# Side-chain preferences of an antibody Fv against a Methylomonas STAS protein

The target is the sulfate transporter/antisigma-factor antagonist STAS from Methylomonas.

Target sequence: MSFETKIESGILYIKISGRFDFSLHKEFRDASNQFVPDIKKIEVDLSKTDYLDSSALGMLLILRDKAAGNKDAVVIKGATADVKKILQIANFDKLFTVS

Starting Fv, numbered sequentially along each chain: VH: EVQLQQSGPELEKPGASVKISCMASGYTFTRLNMNWVKQSNGKSLEWIGNIILDSGNSRYNQKFKDKATLTVDKSSSTAYMQLKSLTSEDSAVYYCARERVEPGNLGVLDYWGQGTSVTVSS VL: DIVMTQSPATLSVTPGDRVSLSCRASQSILDFLHWYQQKSHESPRLLIKYGTESVIPSRFSGSGSGSDFTLSINSVEPEDVGVYYCQNGLGFVFTFGSGTKLEIK

Modelled complex:
């Protein structure tokens, strides 16, 4: 599994490959702390995520709090069928832009 | 059918350690977390933590981080919780409880073991 | 940690009564509220997941979302005696309410 971040053109990119669980808490917290005033958007790429649990949902909600509830400031993209269904049942499409 | 069989009652002295087992049958370890719950005085339920059965990665309630250690033995389909430095406050019933990591089941404890009574003498 | 507050602590009823048990979260937990029944000398048993989804068709129904949730029993029977717990299933720490004890008069 891997956890990758970069900042480019005012966007914080986060890519999670494999398991999105609490083992990534430190890396996720460090990435979320890069959300400073000159970052306009966060993109979370879940295209290679094959596991997502309740702790992962909690981490994503931290990003929403840092974006002050701006639905368009946090984009979750590339989720596979099962991961997308987890997000849908959690009503995350009402809290985030999910594509 | 799915069964979670826990080890039997424990009677221990203060300062000792105990290791409780929870053997799972009737399913594979993929997409499952095993949760541990303390029940004090036959009433209060406290979540201790969970362990991802496939990876062995664990997550703890901060209250129990220095008390409990969660492990798994994949070859025997058995999850374990060790409690160390026992005091009378650790006397309780301890449950293992299954969580399926699938759509519609996150955070849901759908099957519980029979419970393991731990009694710490004073 | 999210504090789960259940009321009442004890509910004494007559068979056939319609009853409601309250559970309130200290902050929104979306729909991640689950209900359990624990009968005397038994392990907890899942009744309702995600606030409203009954695990088995039964006299139990759940309602609510966000931070305020209700478990309803439309006609209490003697086998319903036990303690009912709500649980937050969202985020990093799962938490339980203190339980509502259901008794028959």
């Amino acid at each position: 599994m891997s956890f990758e971040t970069k900042i480019e053109s005012g966007i914080l990119y986060i890519k999670i490959s494999g398991r999105f669980d609490f083992s990534l808490h430190k890396e996720f917290r460090d990435a979320s702390n890069q959300f400073v005033p000159d970052i306009k958007k966060i993109e979370v790429d879940l295209s290679k995520t094959d596991y997502l649990d309740s702790s992962a949902l909690g981490m994503l909600l931290i990003l929403r709090d840092k974006a002050a509830g701006n639905k368009d400031a946090v984009v979750i993209k590339g989720a596979t069928a099962d991961v997308k269904k987890i997000l849908q049942i959690a009503n995350f499409d009402k809290l985030f832009t999910v594509s | 059918e799915v069964q979670l069989q826990q080890s039997g009652p424990e009677l221990e002295k203060p300062g000792a350690s105990v290791k409780i087992s929870c053997m799972a049958s009737g399913y594979t370890f993929t997409r499952l977390n095993m949760n541990w719950v303390k029940q004090s005085n036959g009433k209060s339920l406290e979540w201790i933590g969970n362990i991802i059965l496939d990876s062995g990665n664990s997550r703890y309630n901060q209250k129990f981080k220095d008390k409990a250690t969660l492990t798994v033995d994949k070859s025997s389909s058995t999850a374990y919780m060790q409690l160390k430095s026992l005091t009378s406050e650790d006397s309780a019933v301890y449950y293992c409880a299954r969580e399926r990591v699938e759509p519609g089941n996150l955070g849901v404890l759908d099957y519980w073991g029979q419970g393991t009574s731990v009694t710490v003498s004073s | 940690d999210i504090v789960m507050t259940q009321s009442p602590a004890t509910l004494s009823v007559t068979p056939g009564d319609r009853v409601s048990l309250s559970c309130r979260a200290s902050q929104s937990i979306l729909d991640f509220l689950h209900w359990y029944q624990q009968k005397s000398h038994e392990s907890p048993r899942l009744l309702i997941k995600y606030g409203t989804e009954s695990v088995i068709p039964s006299r139990f129904s759940g309602s609510g979302s966000g931070s305020d949730f209700t478990l309803s029993i439309n006609s209490v029977e003697p086998e319903d005696v036990g303690v009912y717990y709500c649980q937050n299933g969202l985020g990093f720490v799962f938490t339980f309410g203190s339980g509502t004890k259901l008794e028959i008069k």

Every structure described here, and every gain, loss or lack of change, is a computed estimate rather than a measurement.

## Heavy CDR3 and the surrounding loops

The first variant carries heavy G104K, at a CDR3 glycine that only grazes target Ile89. The modelled interface improves, and the variant becomes the baseline. Lys104 packs against Ile89, and the light Gly91 backbone gains a hydrogen bond to target Ser54. The benefit may come from the added packing or from a less flexible loop once glycine is replaced.

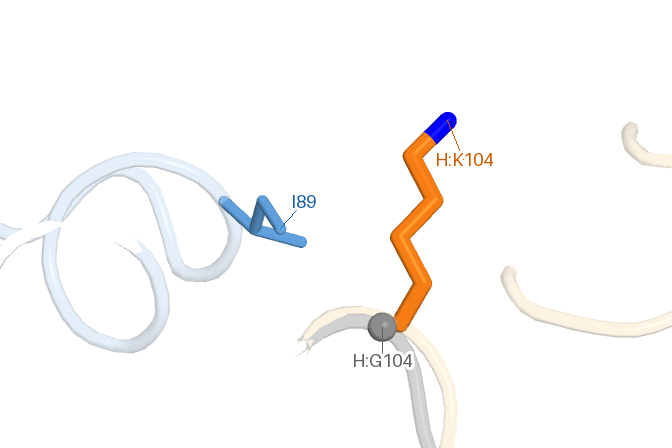
Heavy G104K beside target Ile89, with the old side chain in gray, the new one in orange and the target in blue. The close-ups each come from a single predicted structure, whose polar contacts are dashed; some don't hold up in repeat predictions, and the text doesn't count them.

Light F92A shortens a CDR3 residue whose ring lies against target Phe22, His25, Ser55, Gly58, Met59 and Ile62. Predicted affinity falls sharply, and the substitution is dropped. Ala92 reaches only Phe22, and hydrogen bonds to target Ser54 and Asn91 are lost elsewhere. A methyl group probably leaves most of this broad site unfilled.

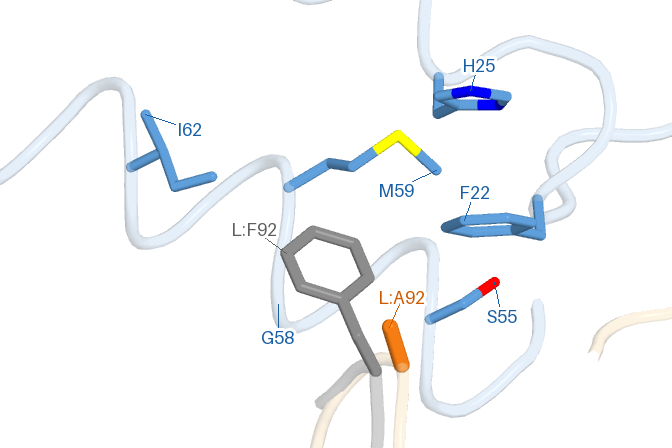
Light F92A among target Phe22, His25, Ser55, Gly58, Met59 and Ile62.

In CDR2, heavy I52Y replaces an isoleucine resting on target Asp21 and Tyr51. The substitution is predicted to boost binding and joins the baseline. Tyr52 lies against target Arg19, which loses its salt bridge to heavy Asp54, while new salt bridges link heavy Arg31 to target Asp82 and heavy Arg59 to target Asp53. Heavy Lys104 loosens its contact with target Ile89. An aromatic ring plausibly suits the flat, charged end of arginine, although the rearranged neighbors may also contribute.

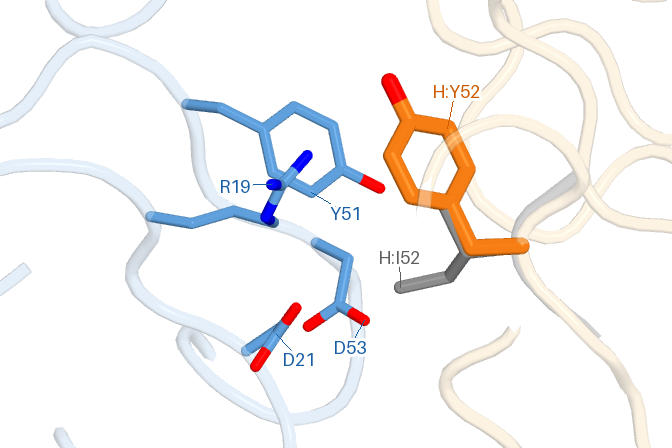
Heavy I52Y with target Arg19, Asp21, Tyr51 and Asp53.

Heavy N105P alters a CDR3 residue with no persistent target contact. The modelled interface deteriorates severely, so Asn105 stays. The variant cannot be placed reliably on the target, leaving no contacts to interpret. Proline restricts the backbone and removes its amide hydrogen, which may distort the loop.

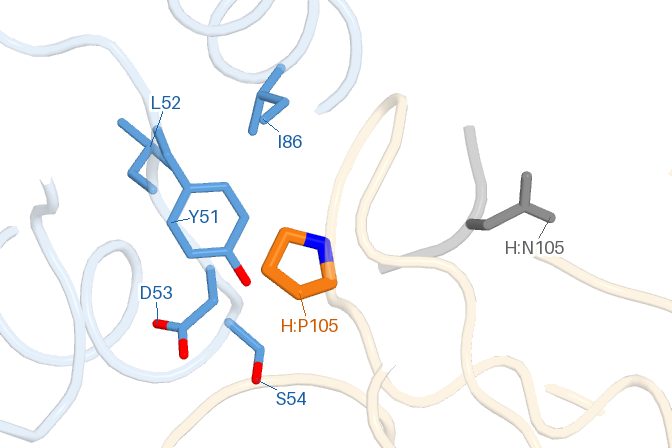
Heavy N105P, superimposed on the baseline pose, with target Tyr51, Leu52, Asp53, Ser54 and Ile86.

Light L30V changes a CDR1 leucine that contacts target Leu95. This is predicted to diminish binding greatly, and leucine is retained. Val30 only brushes target Ala90, Asn91 and Leu95. Valine appears too short to pack here, and contacts gained elsewhere with target Ile89 and Asn91 do not compensate.

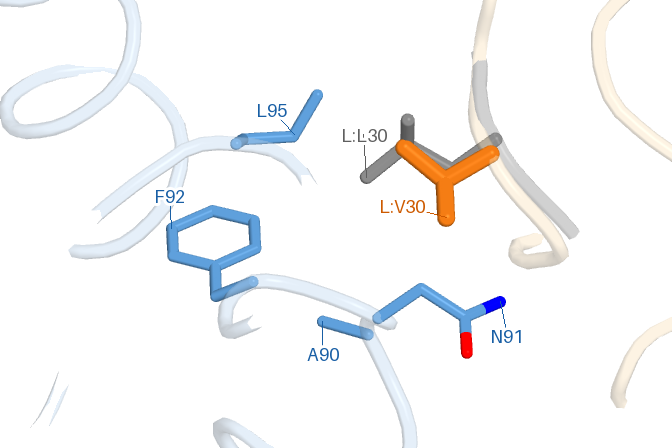
Light L30V facing target Ala90, Asn91, Phe92 and Leu95.

Heavy K104N replaces the lysine introduced earlier, now in only glancing contact with target Ile89. Predicted affinity rises, making this the new baseline. Asn104 touches Ile89 just as lightly; heavy Asn33 gains a hydrogen bond to target Arg19, and heavy Arg31 loses its salt bridge to target Asp82. Packing on Ile89 does not explain the gain, so both results at position 104 may reflect an indirect effect on loop shape.

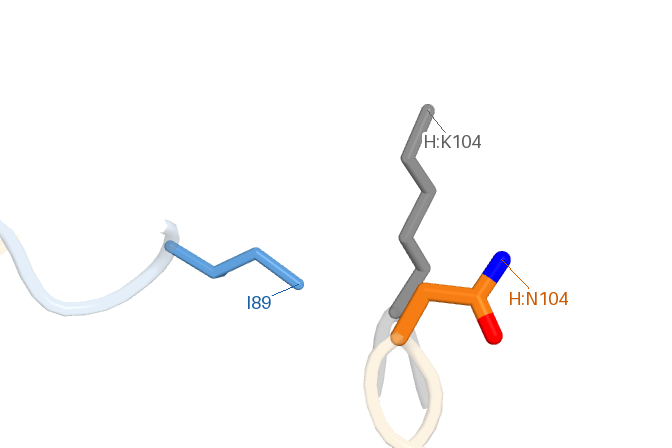
Heavy K104N beside target Ile89.

## Heavy CDR1 and CDR2 near target Arg19

Heavy N33P exchanges the asparagine that now hydrogen-bonds to target Arg19. Predicted affinity falls steeply, and the baseline stands. Pro33 makes no lasting target contact. Heavy Tyr52 gains hydrogen bonds to target Tyr51 and Asp53, but those from heavy Arg59 to target Ser54 and from the heavy Glu102 backbone to target Tyr51 disappear. Proline probably both removes a useful polar group and unsettles the surrounding network.

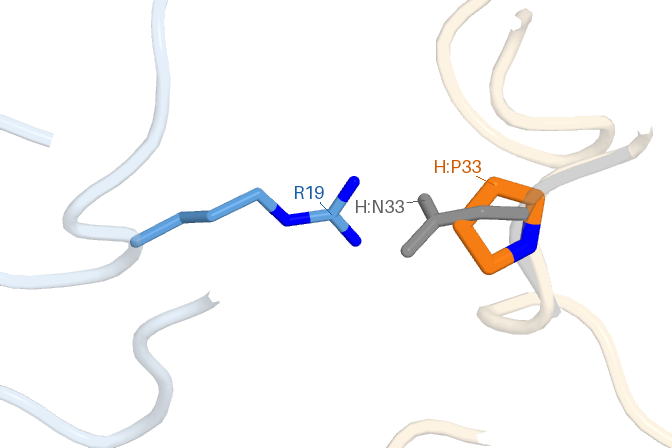
Heavy N33P beside target Arg19.

Heavy Y52L puts an aliphatic side chain in place of the ring on target Arg19. The modelled interface deteriorates markedly, and tyrosine is kept. Leu52 contacts target Tyr51 instead. Heavy Asn33 and Glu102 lose their hydrogen bonds to the target, and heavy Leu106 loses its packing against target Leu57. Together with the original isoleucine, this suggests that hydrophobicity alone cannot replace the ring.

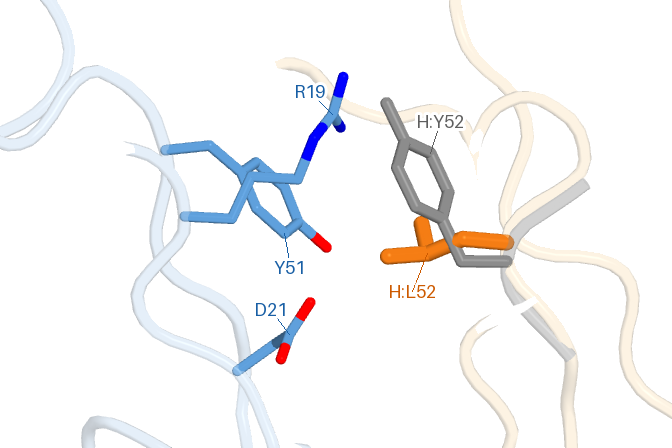
Heavy Y52L with target Arg19, Asp21 and Tyr51.

Heavy Y52E swaps the same ring on target Arg19 for a carboxylate. The substitution is predicted to diminish binding strongly and is not adopted. Glu52 forms a salt bridge with Arg19 but sits close to the negative charges of target Asp21 and Asp53. The pose shifts, and the same surrounding contacts are lost as with leucine. Repulsion and the missing ring likely outweigh the new ion pair.

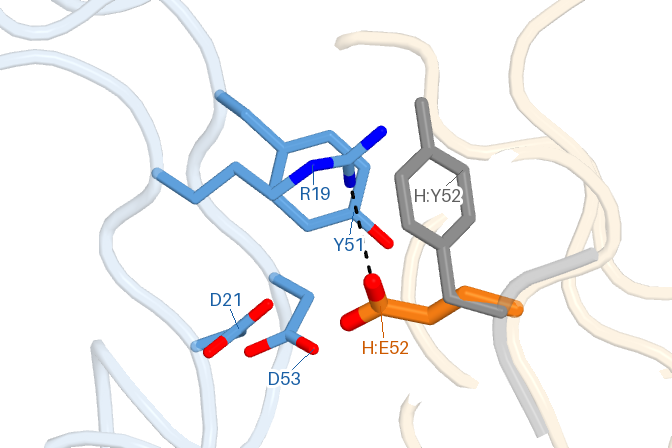
Heavy Y52E with target Arg19, Asp21, Tyr51 and Asp53.

## Light CDR3 and the target helix beginning at Ser54

Light G91S adds a side chain to a glycine whose backbone hydrogen-bonds to target Ser54. Predicted affinity falls far below the baseline, which keeps glycine. No dependable bound arrangement emerges. The close backbone approach may leave no room for serine, or may need a conformation that glycine adopts more easily.

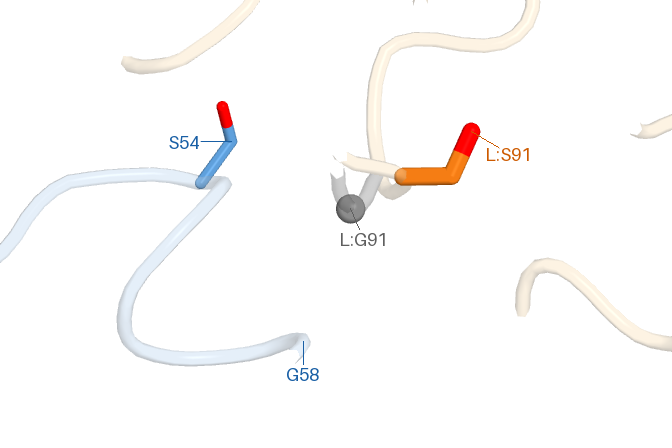
Light G91S, superimposed on the baseline pose, with target Ser54 and Gly58.

Light F92L replaces the ring spanning target Phe22, His25, Ser55, Gly58, Met59 and Ile62. The modelled interface deteriorates greatly, so phenylalanine remains. Leu92 keeps only Phe22 and Ser55, and light Gly91 and heavy Glu102 each lose backbone hydrogen bonding to the target. As with alanine, the likely cause is incomplete coverage of a site suited to a large, flat side chain.

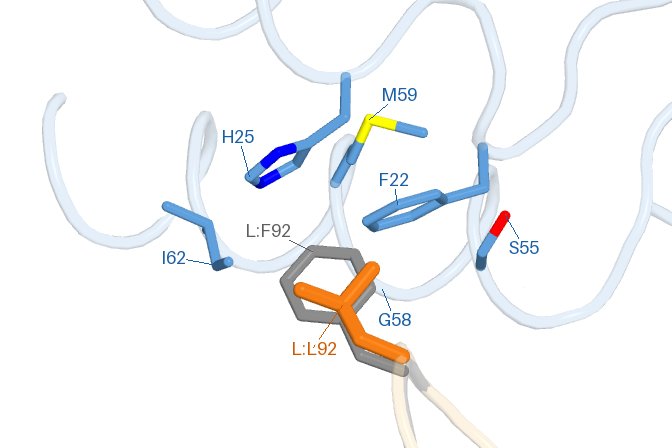
Light F92L among target Phe22, His25, Ser55, Gly58, Met59 and Ile62.

## Loops facing target Tyr51 to Leu57 and Ile86 to Asn91

Heavy L106V shortens a CDR3 residue packed against target Asp53, Leu57 and Ile86. Predicted affinity rises, and valine enters the baseline. Val106 retains Asp53 and Ile86 and trades Leu57 for target Ser54. The compact, branched side chain may fit this space better, while light Phe32 and Leu90 still cover target Leu57.

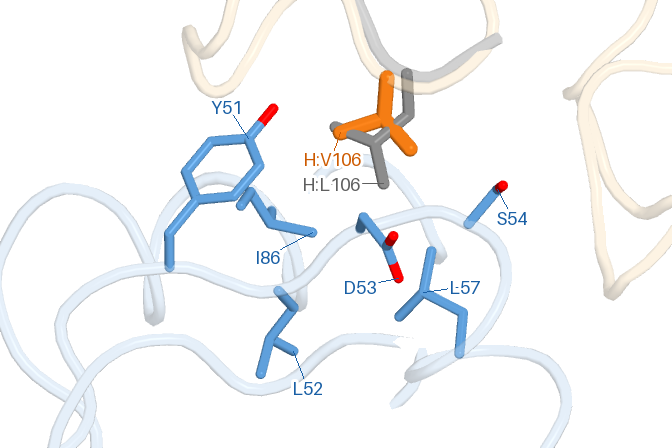
Heavy L106V with target Tyr51, Leu52, Asp53, Ser54, Leu57 and Ile86.

Light Y50N changes a CDR2 tyrosine lying against target Ile89. Predicted binding is about the same, and the baseline is left as it is. Asn50 has no stable target contact, and packing is also lost between heavy Pro103 and target Ile86 and between heavy Val106 and target Asp53. The contacts do not explain why these losses cost so little.

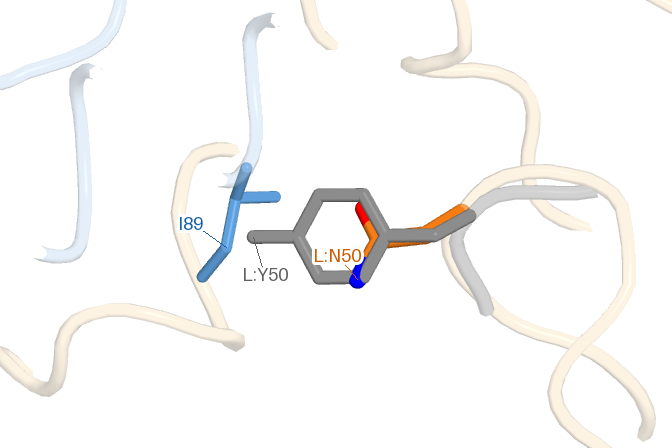
Light Y50N beside target Ile89.

Heavy E102K reverses the charge of a residue whose backbone hydrogen-bonds to target Tyr51. The modelled interface holds roughly steady, and the substitution is not carried forward. Lys102 makes the same backbone bond, which probably explains why either charge is tolerated.

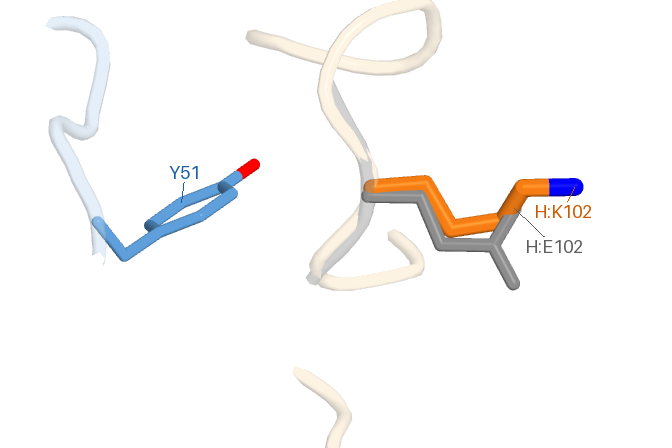
Heavy E102K beside target Tyr51.

Light D31Q replaces an aspartate hydrogen-bonded to target Asn91. Predicted affinity is essentially unchanged, so aspartate stays. Gln31 gives up that bond and packs against target Ile89, as light Phe32 now does too. The added packing may offset the lost polar contact.

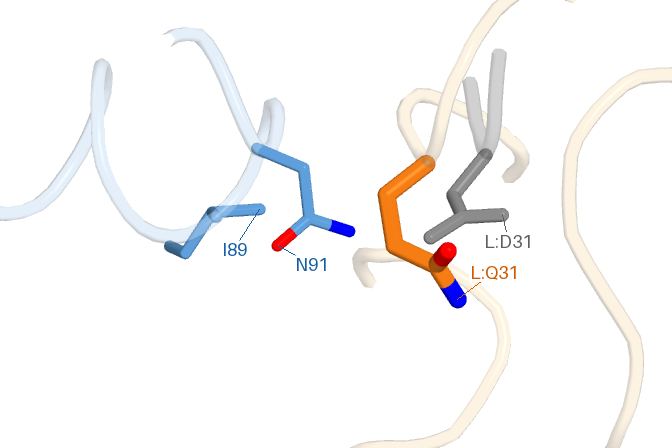
Light D31Q with target Ile89 and Asn91.

Light F94N places a small polar side chain where a CDR3 ring rests on target Ser54. It is predicted to diminish binding severely and is discarded. Asn94 has no consistent target contact, and the Fv adopts a different pose. The ring may support the loop or the orientation of the Fv more than its limited contact suggests.

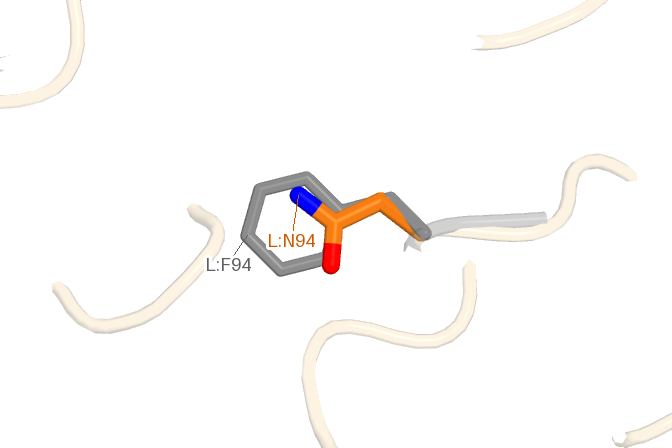
Light F94N, with the baseline binder superimposed on the variant's pose and no target residue near enough to draw.

## The interface as a whole

The best design is the baseline established by heavy L106V. It differs from the start by heavy I52Y+G104N+L106V, has far higher predicted affinity, and forms a confidently modelled interface.

Final sequence: VH: EVQLQQSGPELEKPGASVKISCMASGYTFTRLNMNWVKQSNGKSLEWIGNIYLDSGNSRYNQKFKDKATLTVDKSSSTAYMQLKSLTSEDSAVYYCARERVEPNNVGVLDYWGQGTSVTVSS VL: DIVMTQSPATLSVTPGDRVSLSCRASQSILDFLHWYQQKSHESPRLLIKYGTESVIPSRFSGSGSGSDFTLSINSVEPEDVGVYYCQNGLGFVFTFGSGTKLEIK

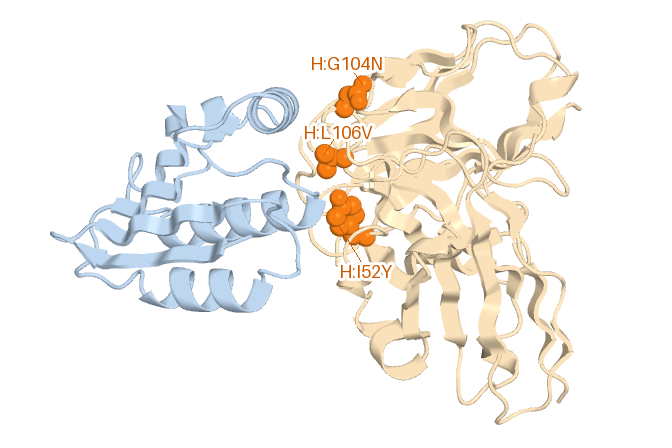
The final complex, with the target in pale blue, the binder in pale orange and side chains that differ from the start as orange spheres.

The predictions favor a light CDR3 fitted closely to the target helix beginning at Ser54: glycine at light 91 for backbone hydrogen bonds, phenylalanine at light 92 to cover the site around target Phe22 and Met59, and phenylalanine at light 94. Aliphatic size depends on location, with leucine preferred at light 30 to reach target Leu95 and the smaller valine at heavy 106 beside target Ile86.

Around target Arg19, the models favor tyrosine at heavy 52 and a hydrogen-bonding asparagine at heavy 33, while heavy Arg59, left untested, engages target Asp53 and Ser54. Asparagine is the best of the residues tried at heavy 104, despite little direct contact. Light 31, light 50 and heavy 102 tolerate the substitutions tested. The predictions argue against proline at heavy 33 or 105, leucine or a negative charge at heavy 52, a side chain at light 91, and smaller residues at light 30, 92 or 94.